Biochemist: The target is a HEAT repeat domain-containing protein from Pseudomonadota, possibly just one domain: MSTLGEILDQLHDRAQVYQILAESGDLVLMSRLDQIAVETEADVREIALGAVRAFTASADAEAWVRLIGRIQDSQSPAGACLGEMITWSMKQ

The starting nanobody is: QVQLQESGGGSVQPGGSLTLSCAASGYTDGIIPVGWFRQAPGKENEGVAAIVIDIDRKTYADSVKGRFTISRDNAKDTVYLRMNSLKPEDTAIYYCASARWDSSRGDLGGYWGQGTQVTVSS

The two are predicted to dock like this:
Amino acid sequence: MSTLGEILDQLHDRAQVYQILAESGDLVLMSRLDQIAVETEADVREIALGAVRAFTASADAEAWVRLIGRIQDSQSPAGACLGEMITWSMKQ
Amino acid sequence: QVQLQESGGGSVQPGGSLTLSCAASGYTDGIIPVGWFRQAPGKENEGVAAIVIDIDRKTYADSVKGRFTISRDNAKDTVYLRMNSLKPEDTAIYYCASARWDSSRGDLGGYWGQGTQVTVSS
Repeated sequence: MSTLGEILDQLHDRAQVYQILAESGDLVLMSRLDQIAVETEADVREIALGAVRAFTASADAEAWVRLIGRIQDSQSPAGACLGEMITWSMKQ
Repeated sequence: QVQLQESGGGSVQPGGSLTLSCAASGYTDGIIPVGWFRQAPGKENEGVAAIVIDIDRKTYADSVKGRFTISRDNAKDTVYLRMNSLKPEDTAIYYCASARWDSSRGDLGGYWGQGTQVTVSS
């Protein structure tokens, strides 16, 4: 069972993206996503999917191991996974 | 908490080779990350190598590129780390880690093992 396949299935609408992230409690990231969506005239769902694709295509070993650790440590693993990918993507 | 099973550690001379194994389960569609990290005494954890199984994407830390190879046995859910040209600075406890969907919880699960010691000394 793929961890990322399940997340991708859940990204079919904007409300689902916010629900997943809200479960992680990262309100700063949610606010920043709203700001980016307004500034770029992009859907938050598209921003999240883009981050997942970029992470999958380009993340190094440190980033992957950190992602697994975030999932392990979190009470909201799917939110931690998505949040880490988005955070990583913003730094690239 | 589910843990992975590492094996293959041991002691070798500088320039030697070891192959580590990690039994990692995850049989369904999608992207499954498996990674190795290591911890040397007095140092922070360092990511060493990772494979994303469905797309067969492999990545390595700069310190091990050209010397270490990560791979997967297609017939079994086992990930290997072949370590060649070992140096004393590779001495560490090596852990494998993975993330998978856990159907019993309806959420992602993260797993890592107890670690296996690799010692490289003259």

Structural biologist: All structures here are modelled, so every effect on binding is a prediction, not a measurement.

Biochemist: Numbering sequentially, the first mutant has G to N at position 30 and P to A at 33, in CDR1. G30 grazes target S2; P33 rests against W64 and I68. How does recognition change?

Structural biologist: Predicted recognition improves greatly, making this the incumbent. N30 has no stable contact, A33 keeps only W64, and binder I32 joins it there. The loop may settle better without proline, but neither mutation is isolated.

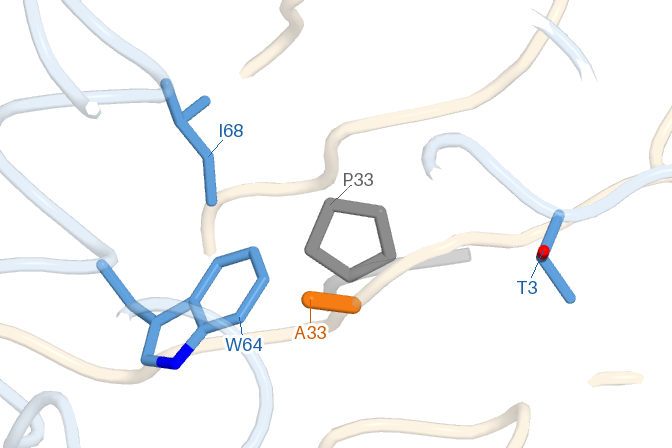
P to A at position 33, with the old side chain gray, the new orange, and target T3, W64 and I68 blue. Each close-up shows one of several predicted models, with close polar atoms joined by dashes; only those that persist from model to model count as bonds in the text.

Biochemist: R to L at position 105 replaces a CDR3 residue with no consistent partner. Tighter or looser than the incumbent?

Structural biologist: Much looser, as predicted, with no reliable pose. No lost contact at 105 explains it.

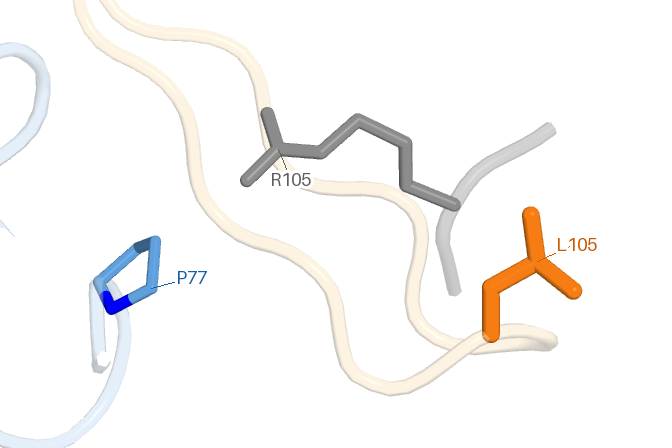
R to L at position 105, with target P77.

Biochemist: Suppose CDR2 has V to H at position 52, where valine meets target W64. A poorer binder?

Structural biologist: Yes, far poorer in the model, and its placement is uncertain. A larger, polar ring probably fits badly against the tryptophan.

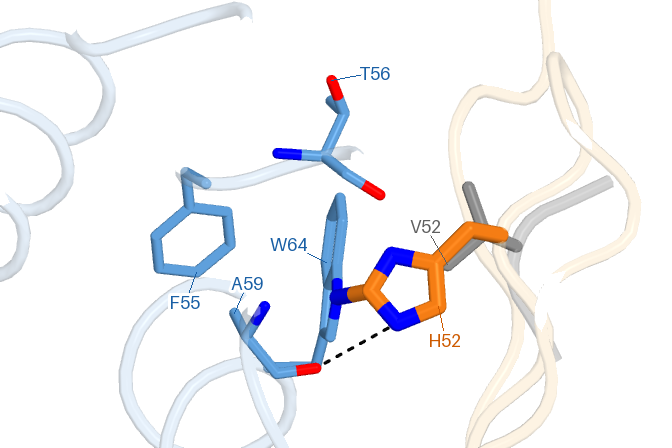
V to H at position 52, with target T56 and W64.

Biochemist: What is the impact of that same mutation plus G to K at position 110, where CDR3 brushes target I68, I71 and Q72?

Structural biologist: Most likely very negative; no convincing complex emerges. H52 alone already does that, so lysine's own effect is unclear.

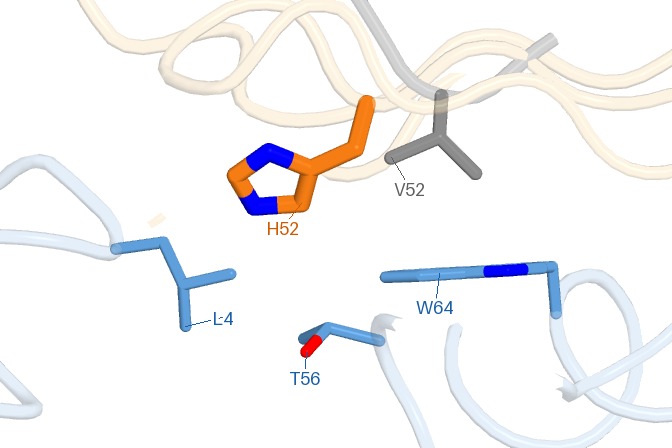
V to H at position 52, with target L4, T56 and W64.

Biochemist: Evaluate S to F at position 98, D to N at 107 and G to H at 109. Binder D107 lies against target P77, while S98 and G109 skim I68 and I71, respectively.

Structural biologist: A much worse binder is predicted, without a dependable pose. Two new rings may crowd CDR3, though the three effects are inseparable.

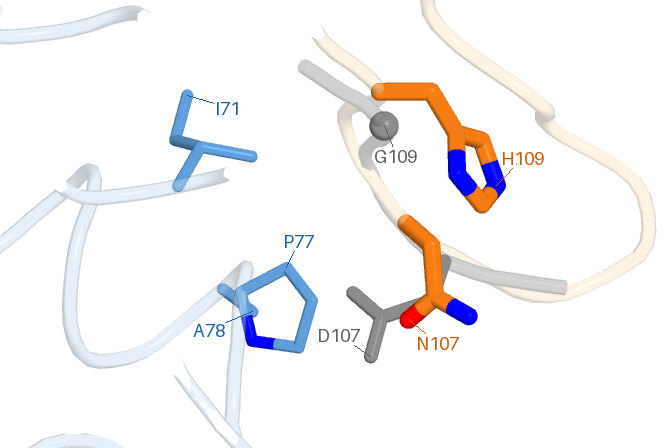
D to N at position 107 and G to H at 109, with target I71, P77 and A78.

Biochemist: In CDR2, I55 leans on target T56. How does I to T at position 55 affect recognition?

Structural biologist: Modelled recognition suffers. Threonine makes no lasting contact, perhaps because it offers less nonpolar surface.

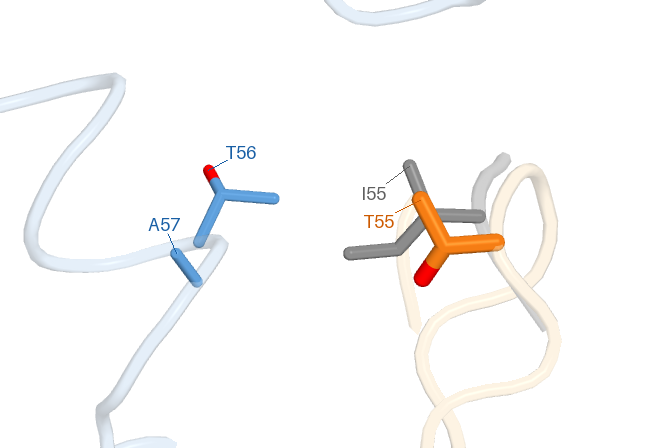
I to T at position 55, with target T56 and A57.

Biochemist: Binder R57 hydrogen-bonds to the target backbone from T56 through A59 and lies against A57 and S58. Is R to L at position 57 tighter or looser?

Structural biologist: Far looser, by prediction, with no trustworthy pose. Leucine's side chain cannot donate hydrogen bonds, whereas arginine probably caps the carbonyls at this helix end.

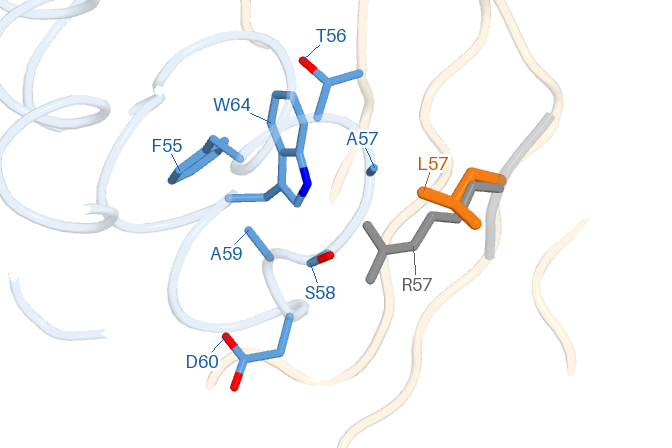
R to L at position 57, with target T56 through A59.

Biochemist: Suppose those same contacts fall to R to I at position 57. Poorer?

Structural biologist: Yes, much poorer in the prediction, again without a clear pose. Both hydrophobic shapes lose, suggesting that arginine's hydrogen bonds matter.

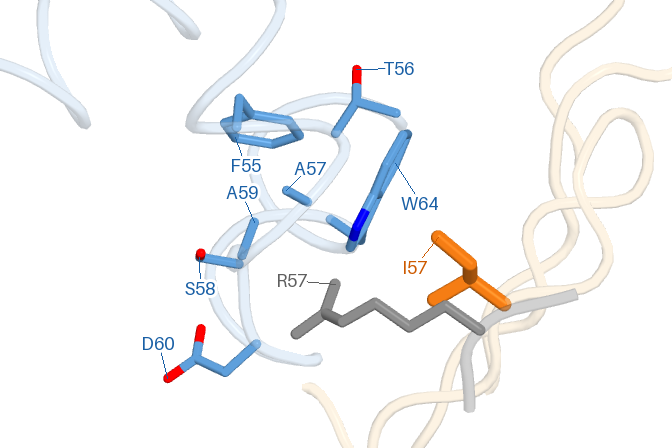
R to I at position 57, with target T56 through A59.

Biochemist: Take A to G at position 97, R to Y at 105 and Y to W at 111. Binder A97 sits against target I68, Y111 grazes it, and R105 has no regular partner. The impact?

Structural biologist: Negative, most likely. G97 and W111 only brush I68, and Y105 finds no partner. Binder W112 gains V65 and a hydrogen bond to Q72, while D107 leaves P77. Losing alanine's methyl group may contribute.

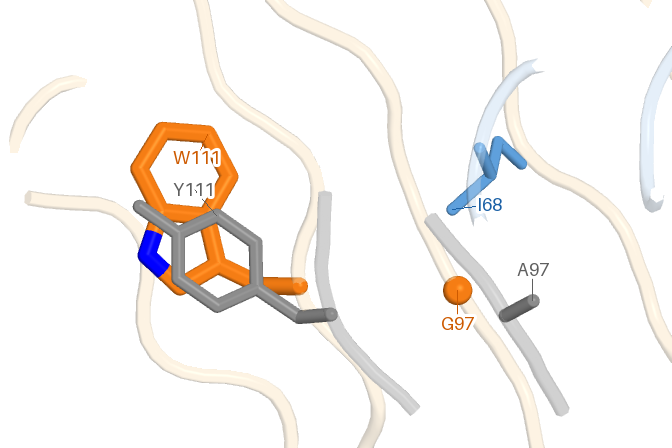
A to G at position 97 and Y to W at 111, with target I68.

Biochemist: Evaluate D to I at position 107, the CDR3 residue touching target P77.

Structural biologist: A far worse binder, computationally, with no settled placement. Aspartate may support the loop's shape in a way that branched, nonpolar isoleucine cannot.

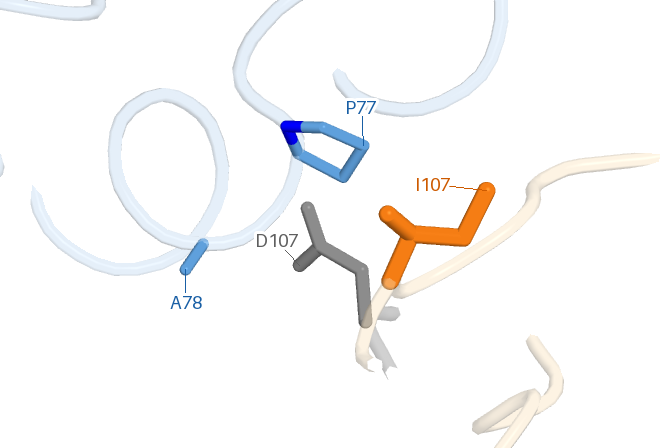
D to I at position 107, with target P77 and A78.

Biochemist: Consider A back to P at position 33, W to Y at 101 and D to T at 107. The current residues touch target W64, I7 and P77, respectively. What happens to recognition?

Structural biologist: Predicted recognition suffers badly, and the pose is unresolved. Every replacement of D107 so far accompanies a loss, but the other two mutations could also contribute.

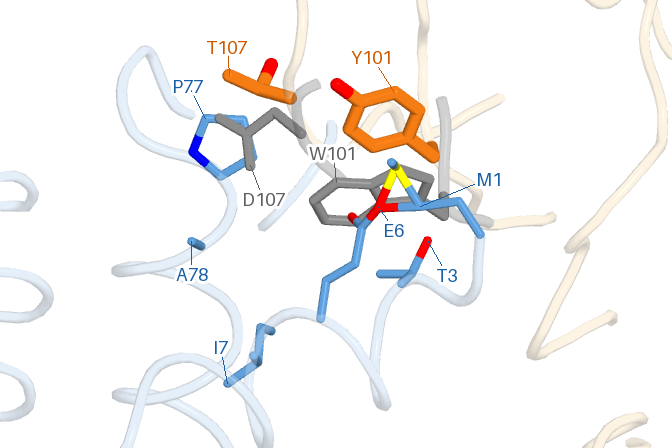
W to Y at position 101 and D to T at 107, with target I7, P77 and A78.

Biochemist: Binder G109 lightly touches target I71. Is G to T at position 109 tighter or looser?

Structural biologist: Expected to be far looser, with no credible pose. This spot may need glycine's small size or flexibility, which also fits the earlier histidine mutant.

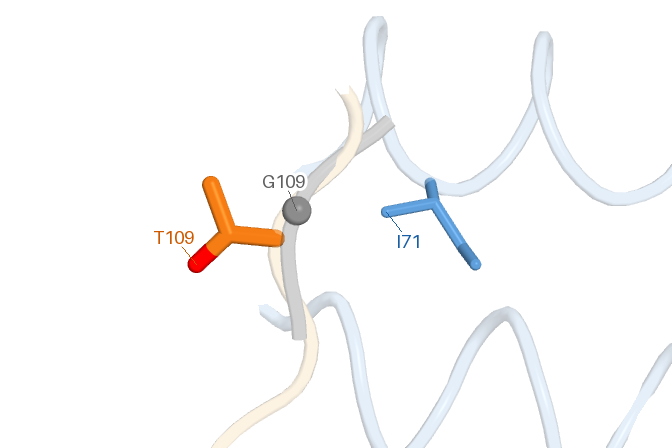
G to T at position 109, with target I71.

Biochemist: Suppose CDR3 has A to L at position 99, G to M at 106 and L to V at 108. A99 skims target I68 and I71, G106 has no stable contact, and L108 touches L4, I71, P77 and C81. Poorer?

Structural biologist: No, predicted to be better, and it becomes the incumbent. L99 settles against I68, M106 reaches I20, and V108 trades L4 for A78. Binder W101 gains C81 and M85, and I32 shifts from W64 to I7, while I55 and D107 lose their packing. Broader hydrophobic coverage probably helps, though the credit belongs to the set.

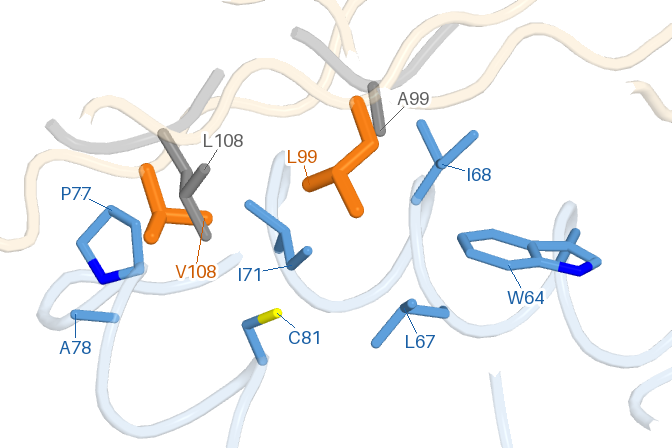
A to L at position 99 and L to V at 108, with target I68, I71, P77 and C81.

Biochemist: What is the impact of V to S at position 52, L to I at 99 and Y to S at 111? V52 contacts target W64, L99 contacts I68, and Y111 brushes I68 and Q72.

Structural biologist: Most likely strongly negative; the model cannot place it reliably. The serines remove nonpolar surface and isoleucine moves a branch point, so several causes are plausible.

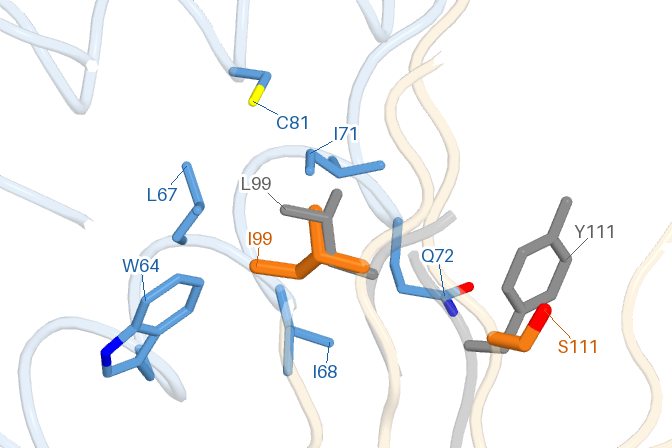
L to I at position 99 and Y to S at 111, with target I68, I71 and Q72.

Biochemist: Evaluate R to T at position 57 with L to W at 99, changing the residues that hydrogen-bond to target T56 through A59 and touch I68.

Structural biologist: A much worse binder is expected, with no well-defined pose. Threonine probably lacks arginine's reach, and tryptophan may be too bulky.

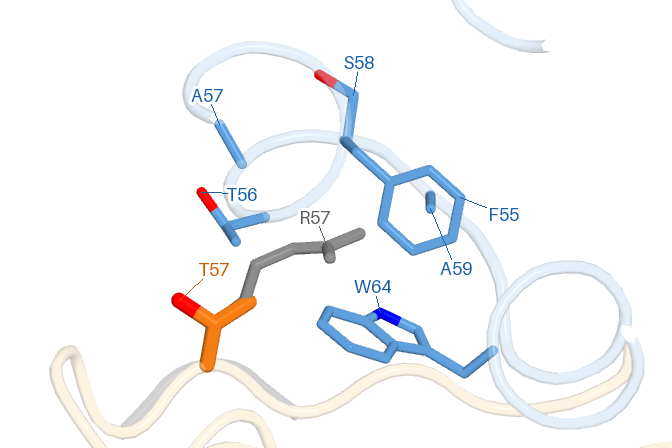
R to T at position 57, with target T56 through A59.

Biochemist: Take N to T at position 30, D to W at 54 and L to F at 99. N30 has no firm partner, CDR2's D54 touches target T3 and L4 and hydrogen-bonds to L4's backbone, and L99 meets I68. How does recognition fare?

Structural biologist: It suffers greatly in the prediction. T30 stays unengaged, yet F99 touches W64, L67, I68, I71, C81 and M85. W54 adds I7 and T56 but loses the hydrogen bond, and binder I32 leaves I7. The missing bond or crowding may outweigh the added contacts.

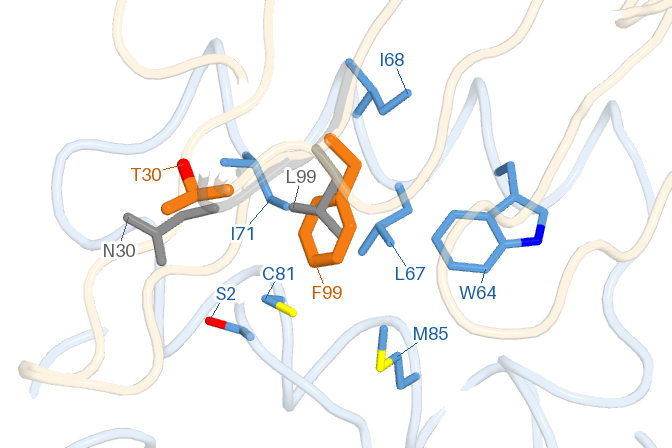
L to F at position 99 and N to T at 30, with target S2, W64, I68 and M85.

Biochemist: Is R to L at position 105, where arginine still lacks a consistent partner, tighter or looser than this incumbent?

Structural biologist: Tighter, as modelled, so it is kept. L105 nestles against target I7, Q10, L11 and I20. Binder N30 gains T3 and W101 gains V52 of the target, while I32 and S103 leave I7. This mutation lost heavily before, so the changes at 99, 106 and 108 probably position it to reach this largely hydrophobic patch.

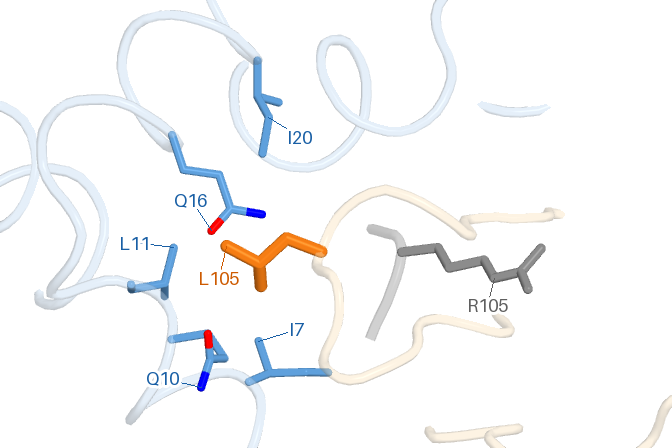
R to L at position 105, with target I7, Q10, L11 and I20.

Biochemist: Which design is best overall?

Structural biologist: That last mutant, carrying N30, A33, L99, L105, M106 and V108. It has a confident modelled interface and is predicted to bind far better than the start: QVQLQESGGGSVQPGGSLTLSCAASGYTDNIIAVGWFRQAPGKENEGVAAIVIDIDRKTYADSVKGRFTISRDNAKDTVYLRMNSLKPEDTAIYYCASLRWDSSLMDVGGYWGQGTQVTVSS

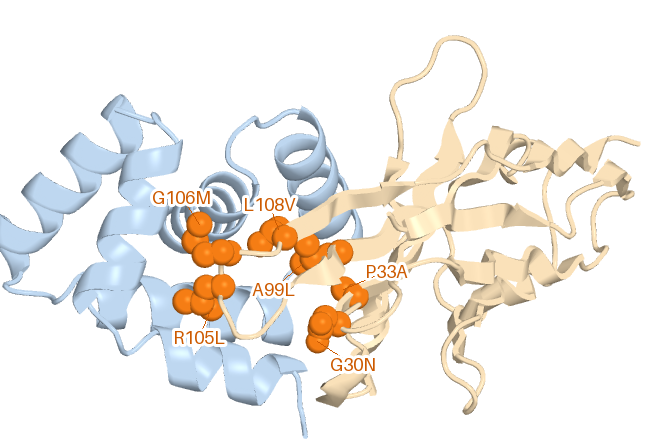
The final complex, with the target pale blue, the binder pale orange, and side chains differing from the start as orange spheres.

Biochemist: What does this target want from a binder?

Structural biologist: The predictions favor compact nonpolar residues against its helices: binder A33, A50 and V52 on target W64, A97 and L99 on I68, and V108 on I71, P77, A78 and C81. Larger hydrophobic side chains extend the coverage, with W101 reaching I7 and M85, and L105 and M106 meeting I20. Framework F37 and W112 add contacts with V65 and Q72.

They also favor hydrogen bonds to the target's backbone: from R57 at T56 through A59, and probably from D54 at T3 and L4.

They disfavor replacing R57, histidine at 52, threonine at 55, isoleucine at 107, and enlarging G109. Aromatics at 99 appear only in losing combinations. More contacts need not mean better predicted binding, and leucine at 105 is favored only once the surrounding CDR3 has changed.